Engineer: The target is a DUF4242 domain-containing protein, or one domain of it: MPDYVIERDMPGAGQLGPADLKGASQHSCSVIKDLGPDIEWVHSYVTDDKIYCVYRAPDEQLIRDHAERSGFPANRISQVRAMIDPTTAEG

The starting binder is a 117-residue nanobody: QWQLVESGGGLVQAGGSLRLSCTASGFTVSKTIPGWYRQTAGNEREWVAFILAKDLTLYADSVKGRFTISRDNAKNTVYLQMNSLKPEDTAVYYCAAFGITTTDSSWGQGTPVTVSS

How does it sit on the target?

Analyst: All structures and outcomes here are computed predictions, untested by experiment. Numbering is sequential along each chain, without an antibody scheme.

The binder's CDR3 forms backbone hydrogen bonds with target Ala74 and Asn75, while Ile33 in CDR1 rests on target Pro73. CDR2 covers target Met10, Leu16, Phe72 and the helix bearing Asp20, Ala24 and His27. From the framework, Tyr37 and Trp47 meet the target around Pro11 and Gly12, and Lys64 forms a salt bridge with target Asp20.

Engineer: That is the current lead, then. Is changing its Thr101 to Gln, in CDR3, an improvement or a regression?

Analyst: Neither; predicted binding is on par, so the lead stays. Threonine only grazes target Arg64 and Ala74. Glutamine hydrogen-bonds to Arg64's side chain and backbone, but may simply be trading away bonds to water.

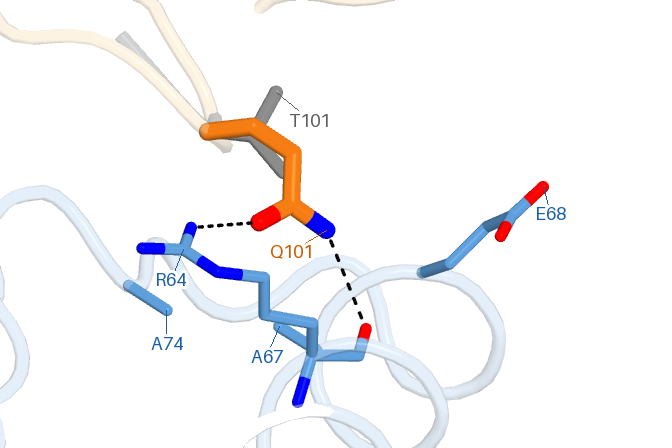
Binder Thr101 to Gln, with the old side chain gray, the new one orange and target Arg64, Ala67, Glu68 and Ala74 blue. Each close-up shows one of several predicted models, with close polar atoms joined by dashes; the text counts only contacts that most of the models share.

Engineer: Does Thr102 to Ser, next door, strengthen or weaken binding?

Analyst: Predicted binding stays about the same. Both residues bond to target Asn75 through their backbone, so threonine's methyl group seems dispensable.

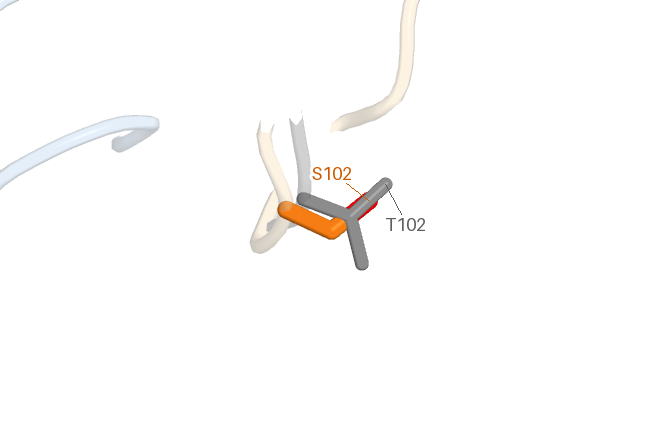
Thr102 to Ser in the binder.

Engineer: Is Ile33 to Lys, in CDR1, good or bad news?

Analyst: Bad news for predicted binding. Isoleucine lies against target Pro73, while the lysine candidate cannot be placed reliably. A charge probably suits this nonpolar spot poorly.

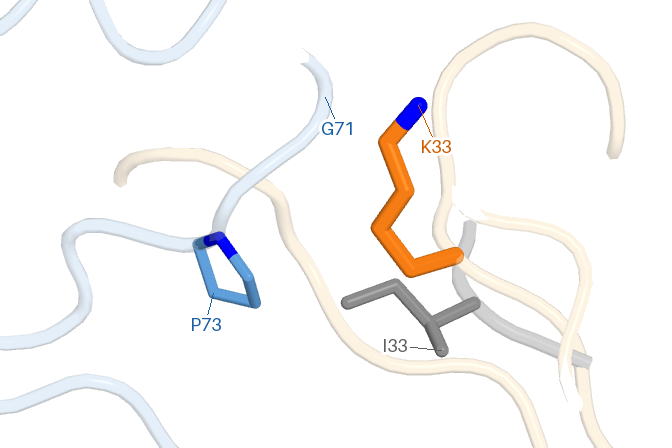
Binder Ile33 to Lys, with target Gly71 and Pro73.

Engineer: Is Gly99 to Tyr, in CDR3, a step forward or back?

Analyst: A large step back in predicted binding. Glycine's backbone bonds to target Asn75, and with tyrosine no dependable arrangement emerges. The loop may lack room for a ring, or need a shape that favors glycine.

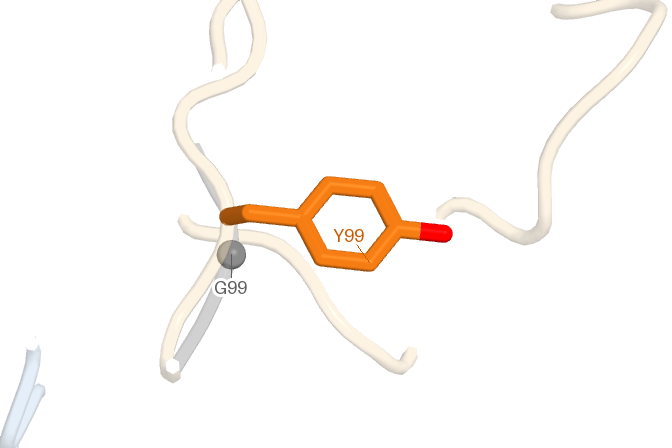
Gly99 to Tyr in the binder.

Engineer: Does Tyr59 to Asn, in CDR2, strengthen or weaken binding?

Analyst: It is predicted to weaken it. Either residue only brushes target Asp20, so direct contacts don't explain this. Elsewhere, binder Leu52 loses target Met10, and binder Leu56 shifts from target Ala24 to His27, suggesting that tyrosine helps position CDR2.

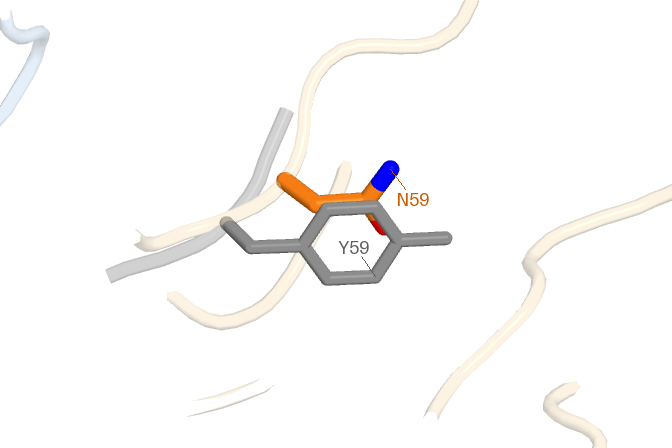
Tyr59 to Asn in the binder.

Engineer: What is the news for Leu52 to Glu, also in CDR2?

Analyst: Bad; binding is expected to weaken. Leucine nestles against target Met10 and Phe72, whereas the glutamate candidate's placement is uncertain. Burying a carboxylate between those oily side chains would likely be costly.

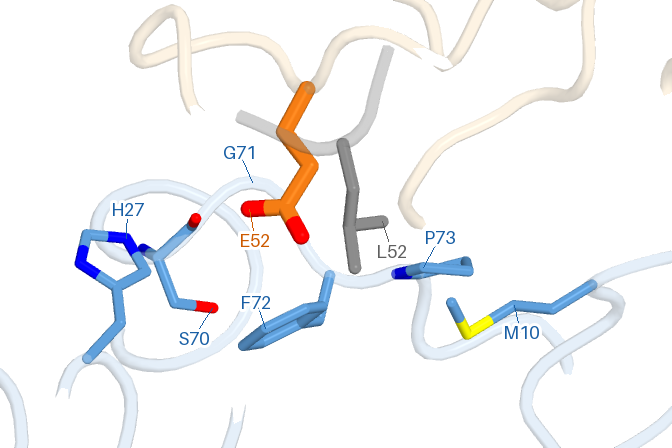
Binder Leu52 to Glu, with target residues including Met10, His27 and Phe72.

Engineer: Is Ile100 to Pro, in CDR3, an improvement or a regression?

Analyst: A large predicted regression. Isoleucine touches target Gly71 and bonds backbone to backbone with target Ala74. The proline candidate has no trustworthy structure to inspect, but a rigid ring with no amide hydrogen could disrupt that pairing.

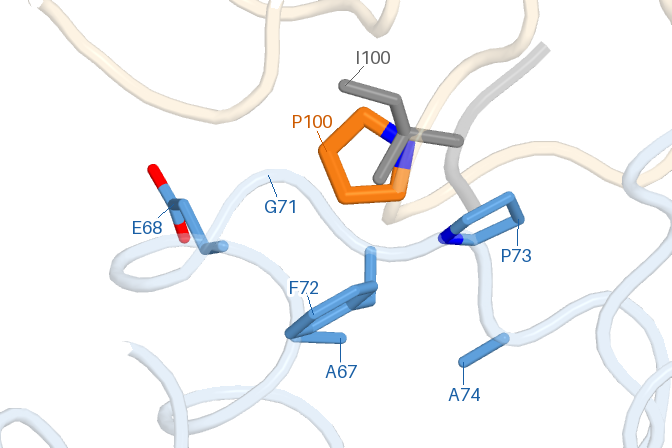
Binder Ile100 to Pro, with target residues including Gly71, Pro73 and Ala74.

Engineer: Does Thr103 to Gln, further along CDR3, tighten or loosen binding?

Analyst: Neither, by prediction. Threonine sits against target Asn75, and glutamine merely skims Asn75 and Arg76, so that contact appears to matter little.

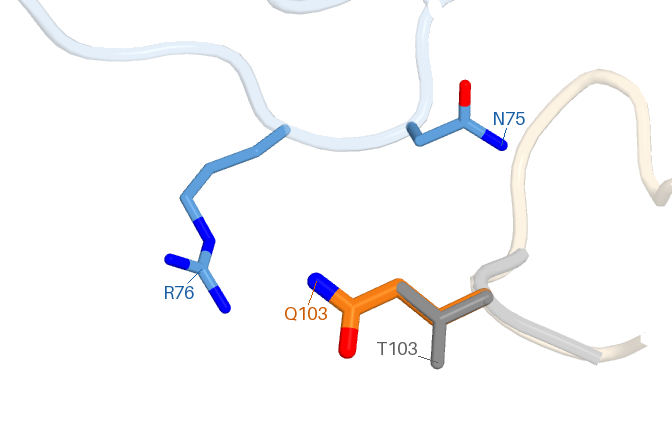
Binder Thr103 to Gln, with target Asn75 and Arg76.

Engineer: Is Thr101 to Leu, in CDR3, good or bad news?

Analyst: Good news: predicted binding improves, and this becomes the current lead. Where threonine hardly reaches the target, leucine lies against its helical Arg64 and Glu68. Binder Leu56 also picks up target His27. Charged side chains have nonpolar stems, and covering them may pay better than glutamine's hydrogen bonds.

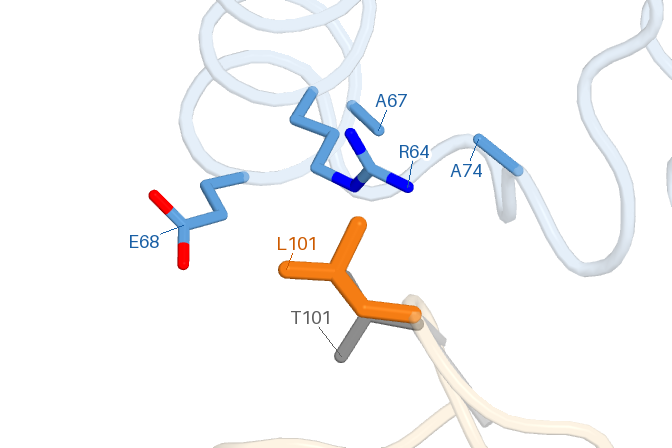
Binder Thr101 to Leu, with target Arg64, Ala67, Glu68 and Ala74.

Engineer: With Leu101 carried forward, is Phe98 to Asp, in CDR3, an improvement or a regression?

Analyst: A predicted regression. Phenylalanine covers target Pro11, which aspartate scarcely meets. Binder Tyr37 and Gly99 lose their hydrogen bonds to target Pro11 and Asn75. Binder Trp47 trades target Gln15 for Pro11, and binder Ile100 gains target Glu68, apparently without making up for the ring.

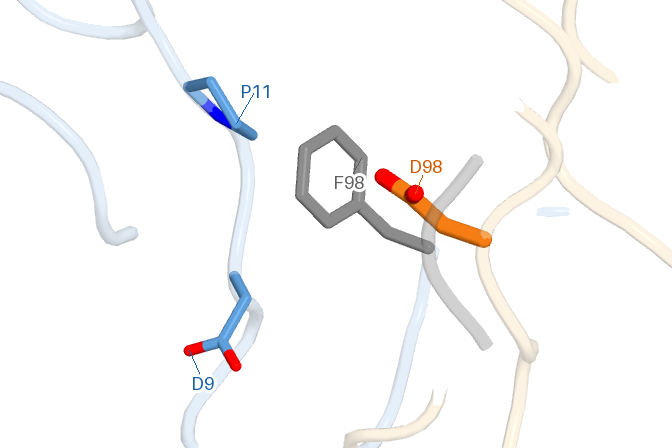
Binder Phe98 to Asp, with target Asp9 and Pro11.

Engineer: Does Leu58 to Trp, in CDR2, strengthen or weaken binding?

Analyst: Neither; predicted binding holds, and leucine stays. Tryptophan keeps the contacts with target Leu16 and Asp20, adds Ala24 and bonds to Asp20's backbone. However, binder Trp47 loses target Leu16, which may cancel the gain.

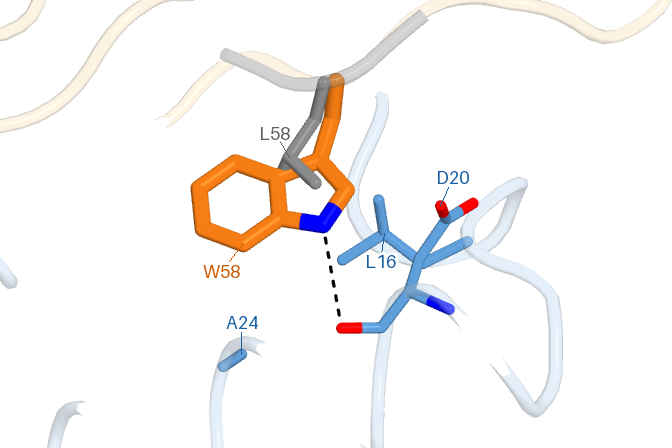
Binder Leu58 to Trp, with target Leu16, Asp20 and Ala24.

Engineer: And is Leu58 to Arg good or bad news?

Analyst: Bad news for modelled binding. Arginine still touches target Leu16 and Asp20 and adds a salt bridge to the latter, while binder Asp61's like charge is no longer close to it. Yet binder Phe50 loses target Met10. That loss, with the cost of stripping water from arginine, may outweigh the better charge pairing.

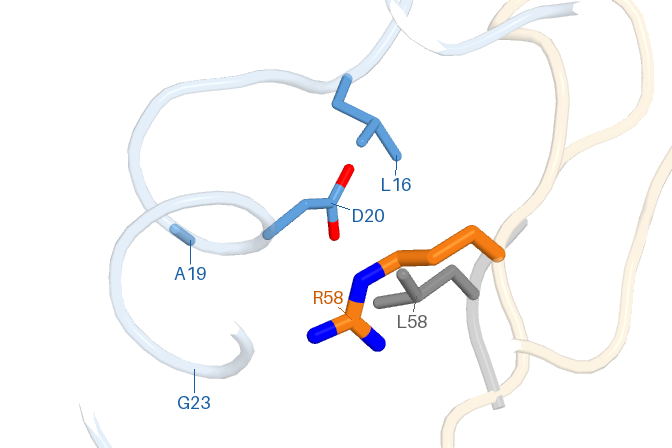
Binder Leu58 to Arg, with target Leu16, Ala19, Asp20 and Gly23.

Engineer: Is Ile33 to Met, in CDR1, a step forward or back?

Analyst: A large step forward in predicted binding, making this the current lead. Methionine keeps isoleucine's contact with target Pro73 and also reaches target Met10. Two starting contacts reappear: binder Ile100 on target Gly71, and binder Thr103 on target Asn75. Long and flexible like lysine but uncharged, methionine plausibly fills this nonpolar space better.

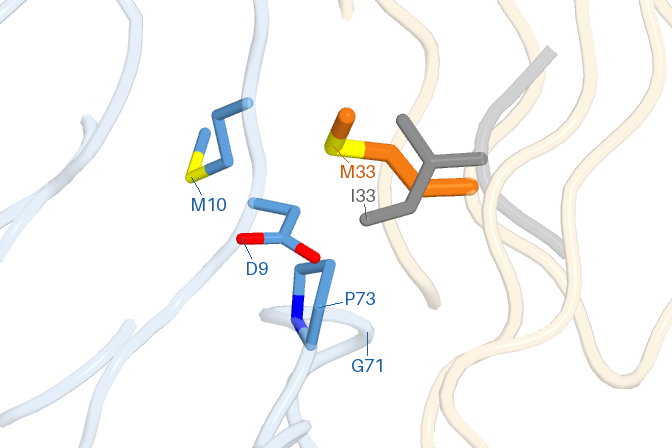
Binder Ile33 to Met, with target Asp9, Met10, Gly71 and Pro73.

Engineer: With Met33 and Leu101 in the binder, does Lys31 to Arg, in CDR1, strengthen or weaken binding?

Analyst: Predicted binding stays about the same. Both are positive and only graze target Glu68, so lysine remains.

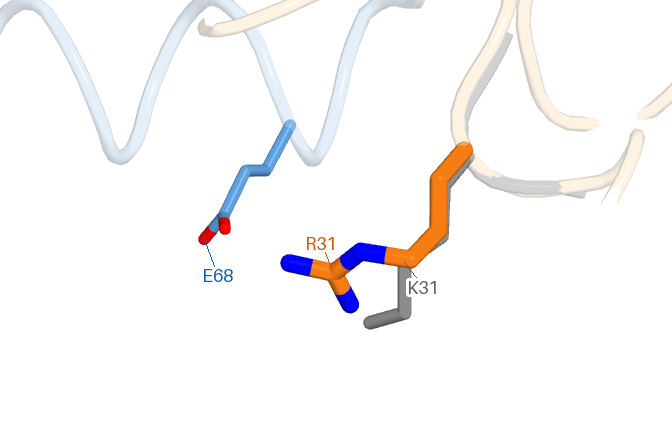
Binder Lys31 to Arg, with target Glu68.

Engineer: Is Thr103 to Leu, in CDR3, good or bad news?

Analyst: Neither, for predicted binding. Leucine rests on target Asn75 as threonine does. Binder Leu52 gains target Gly71 and binder Leu56 gains target Ala24, with no evident benefit, so the lead stands.

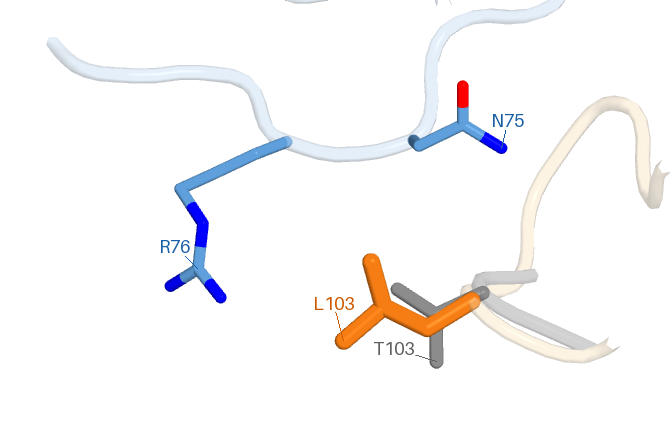
Binder Thr103 to Leu, with target Asn75 and Arg76.

Engineer: Is the neighboring change, Thr102 to Leu, an improvement or a regression?

Analyst: It is predicted to perform on par and is not kept. The backbone bond to target Asn75 persists, as with serine, again suggesting that the side chain matters little.

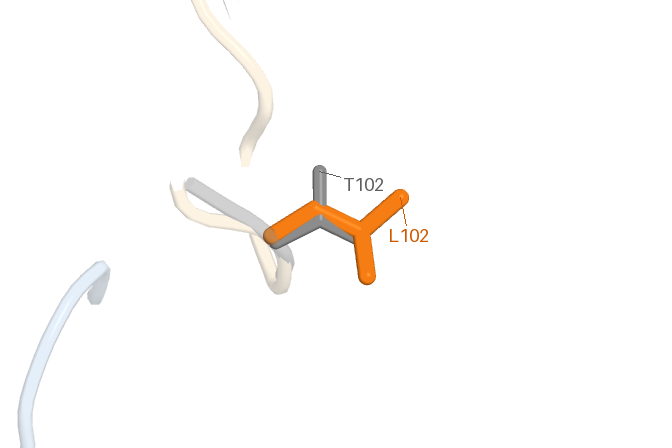
Thr102 to Leu in the binder.

Engineer: Does Leu56 to Phe, in CDR2, strengthen or weaken binding?

Analyst: It is predicted to strengthen it, and becomes the current lead. Leucine meets only target His27, while phenylalanine spans Gly23, Ala24 and His27. Binder Leu52 also gains target Gly71. The small glycine and alanine probably leave a flat patch of helix that suits a ring.

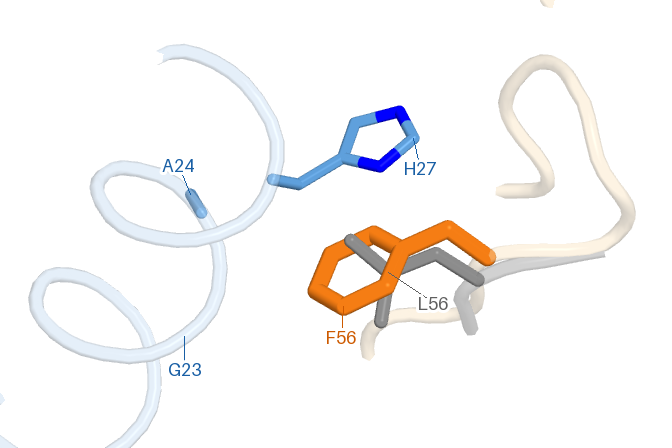
Binder Leu56 to Phe, with target Gly23, Ala24 and His27.

Engineer: Which candidate ranks highest overall?

Analyst: The one combining Ile33 to Met, Leu56 to Phe and Thr101 to Leu. It is predicted to bind far better than the start, with a confidently modelled interface.

Its sequence is: QWQLVESGGGLVQAGGSLRLSCTASGFTVSKTMPGWYRQTAGNEREWVAFILAKDFTLYADSVKGRFTISRDNAKNTVYLQMNSLKPEDTAVYYCAAFGILTTDSSWGQGTPVTVSS

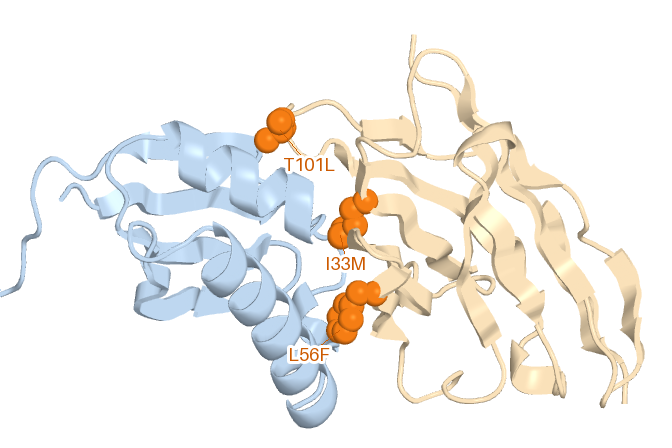
The whole final complex, with the target pale blue, the binder pale orange and side chains differing from the start as orange spheres.

Engineer: What does this target want from a binder?

Analyst: The predictions favor well-fitted nonpolar side chains: flexible Met33 across target Met10 and Pro73, aromatic Phe56 on the target helix from Gly23 to His27, and Leu101 against target Arg64 and Glu68. They also favor keeping binder Leu52 on target Phe72, binder Phe98 on target Pro11, and leucine or tryptophan at binder position 58. Binder Tyr59 seems to help indirectly. Binder Tyr37, Trp47, Phe50 and Lys64 contribute contacts too, though no candidate varies them.

In CDR3, the predictions favor Gly99 and Ile100, whose backbones bond to target Asn75 and Ala74, while binder positions 31, 102 and 103 tolerate the changes tried. They argue most strongly against a bulky ring at binder position 99 or proline at 100, and also against the charges tried at 33, 52, 58 and 98. An added hydrogen bond or salt bridge alone is no sign of better predicted binding here.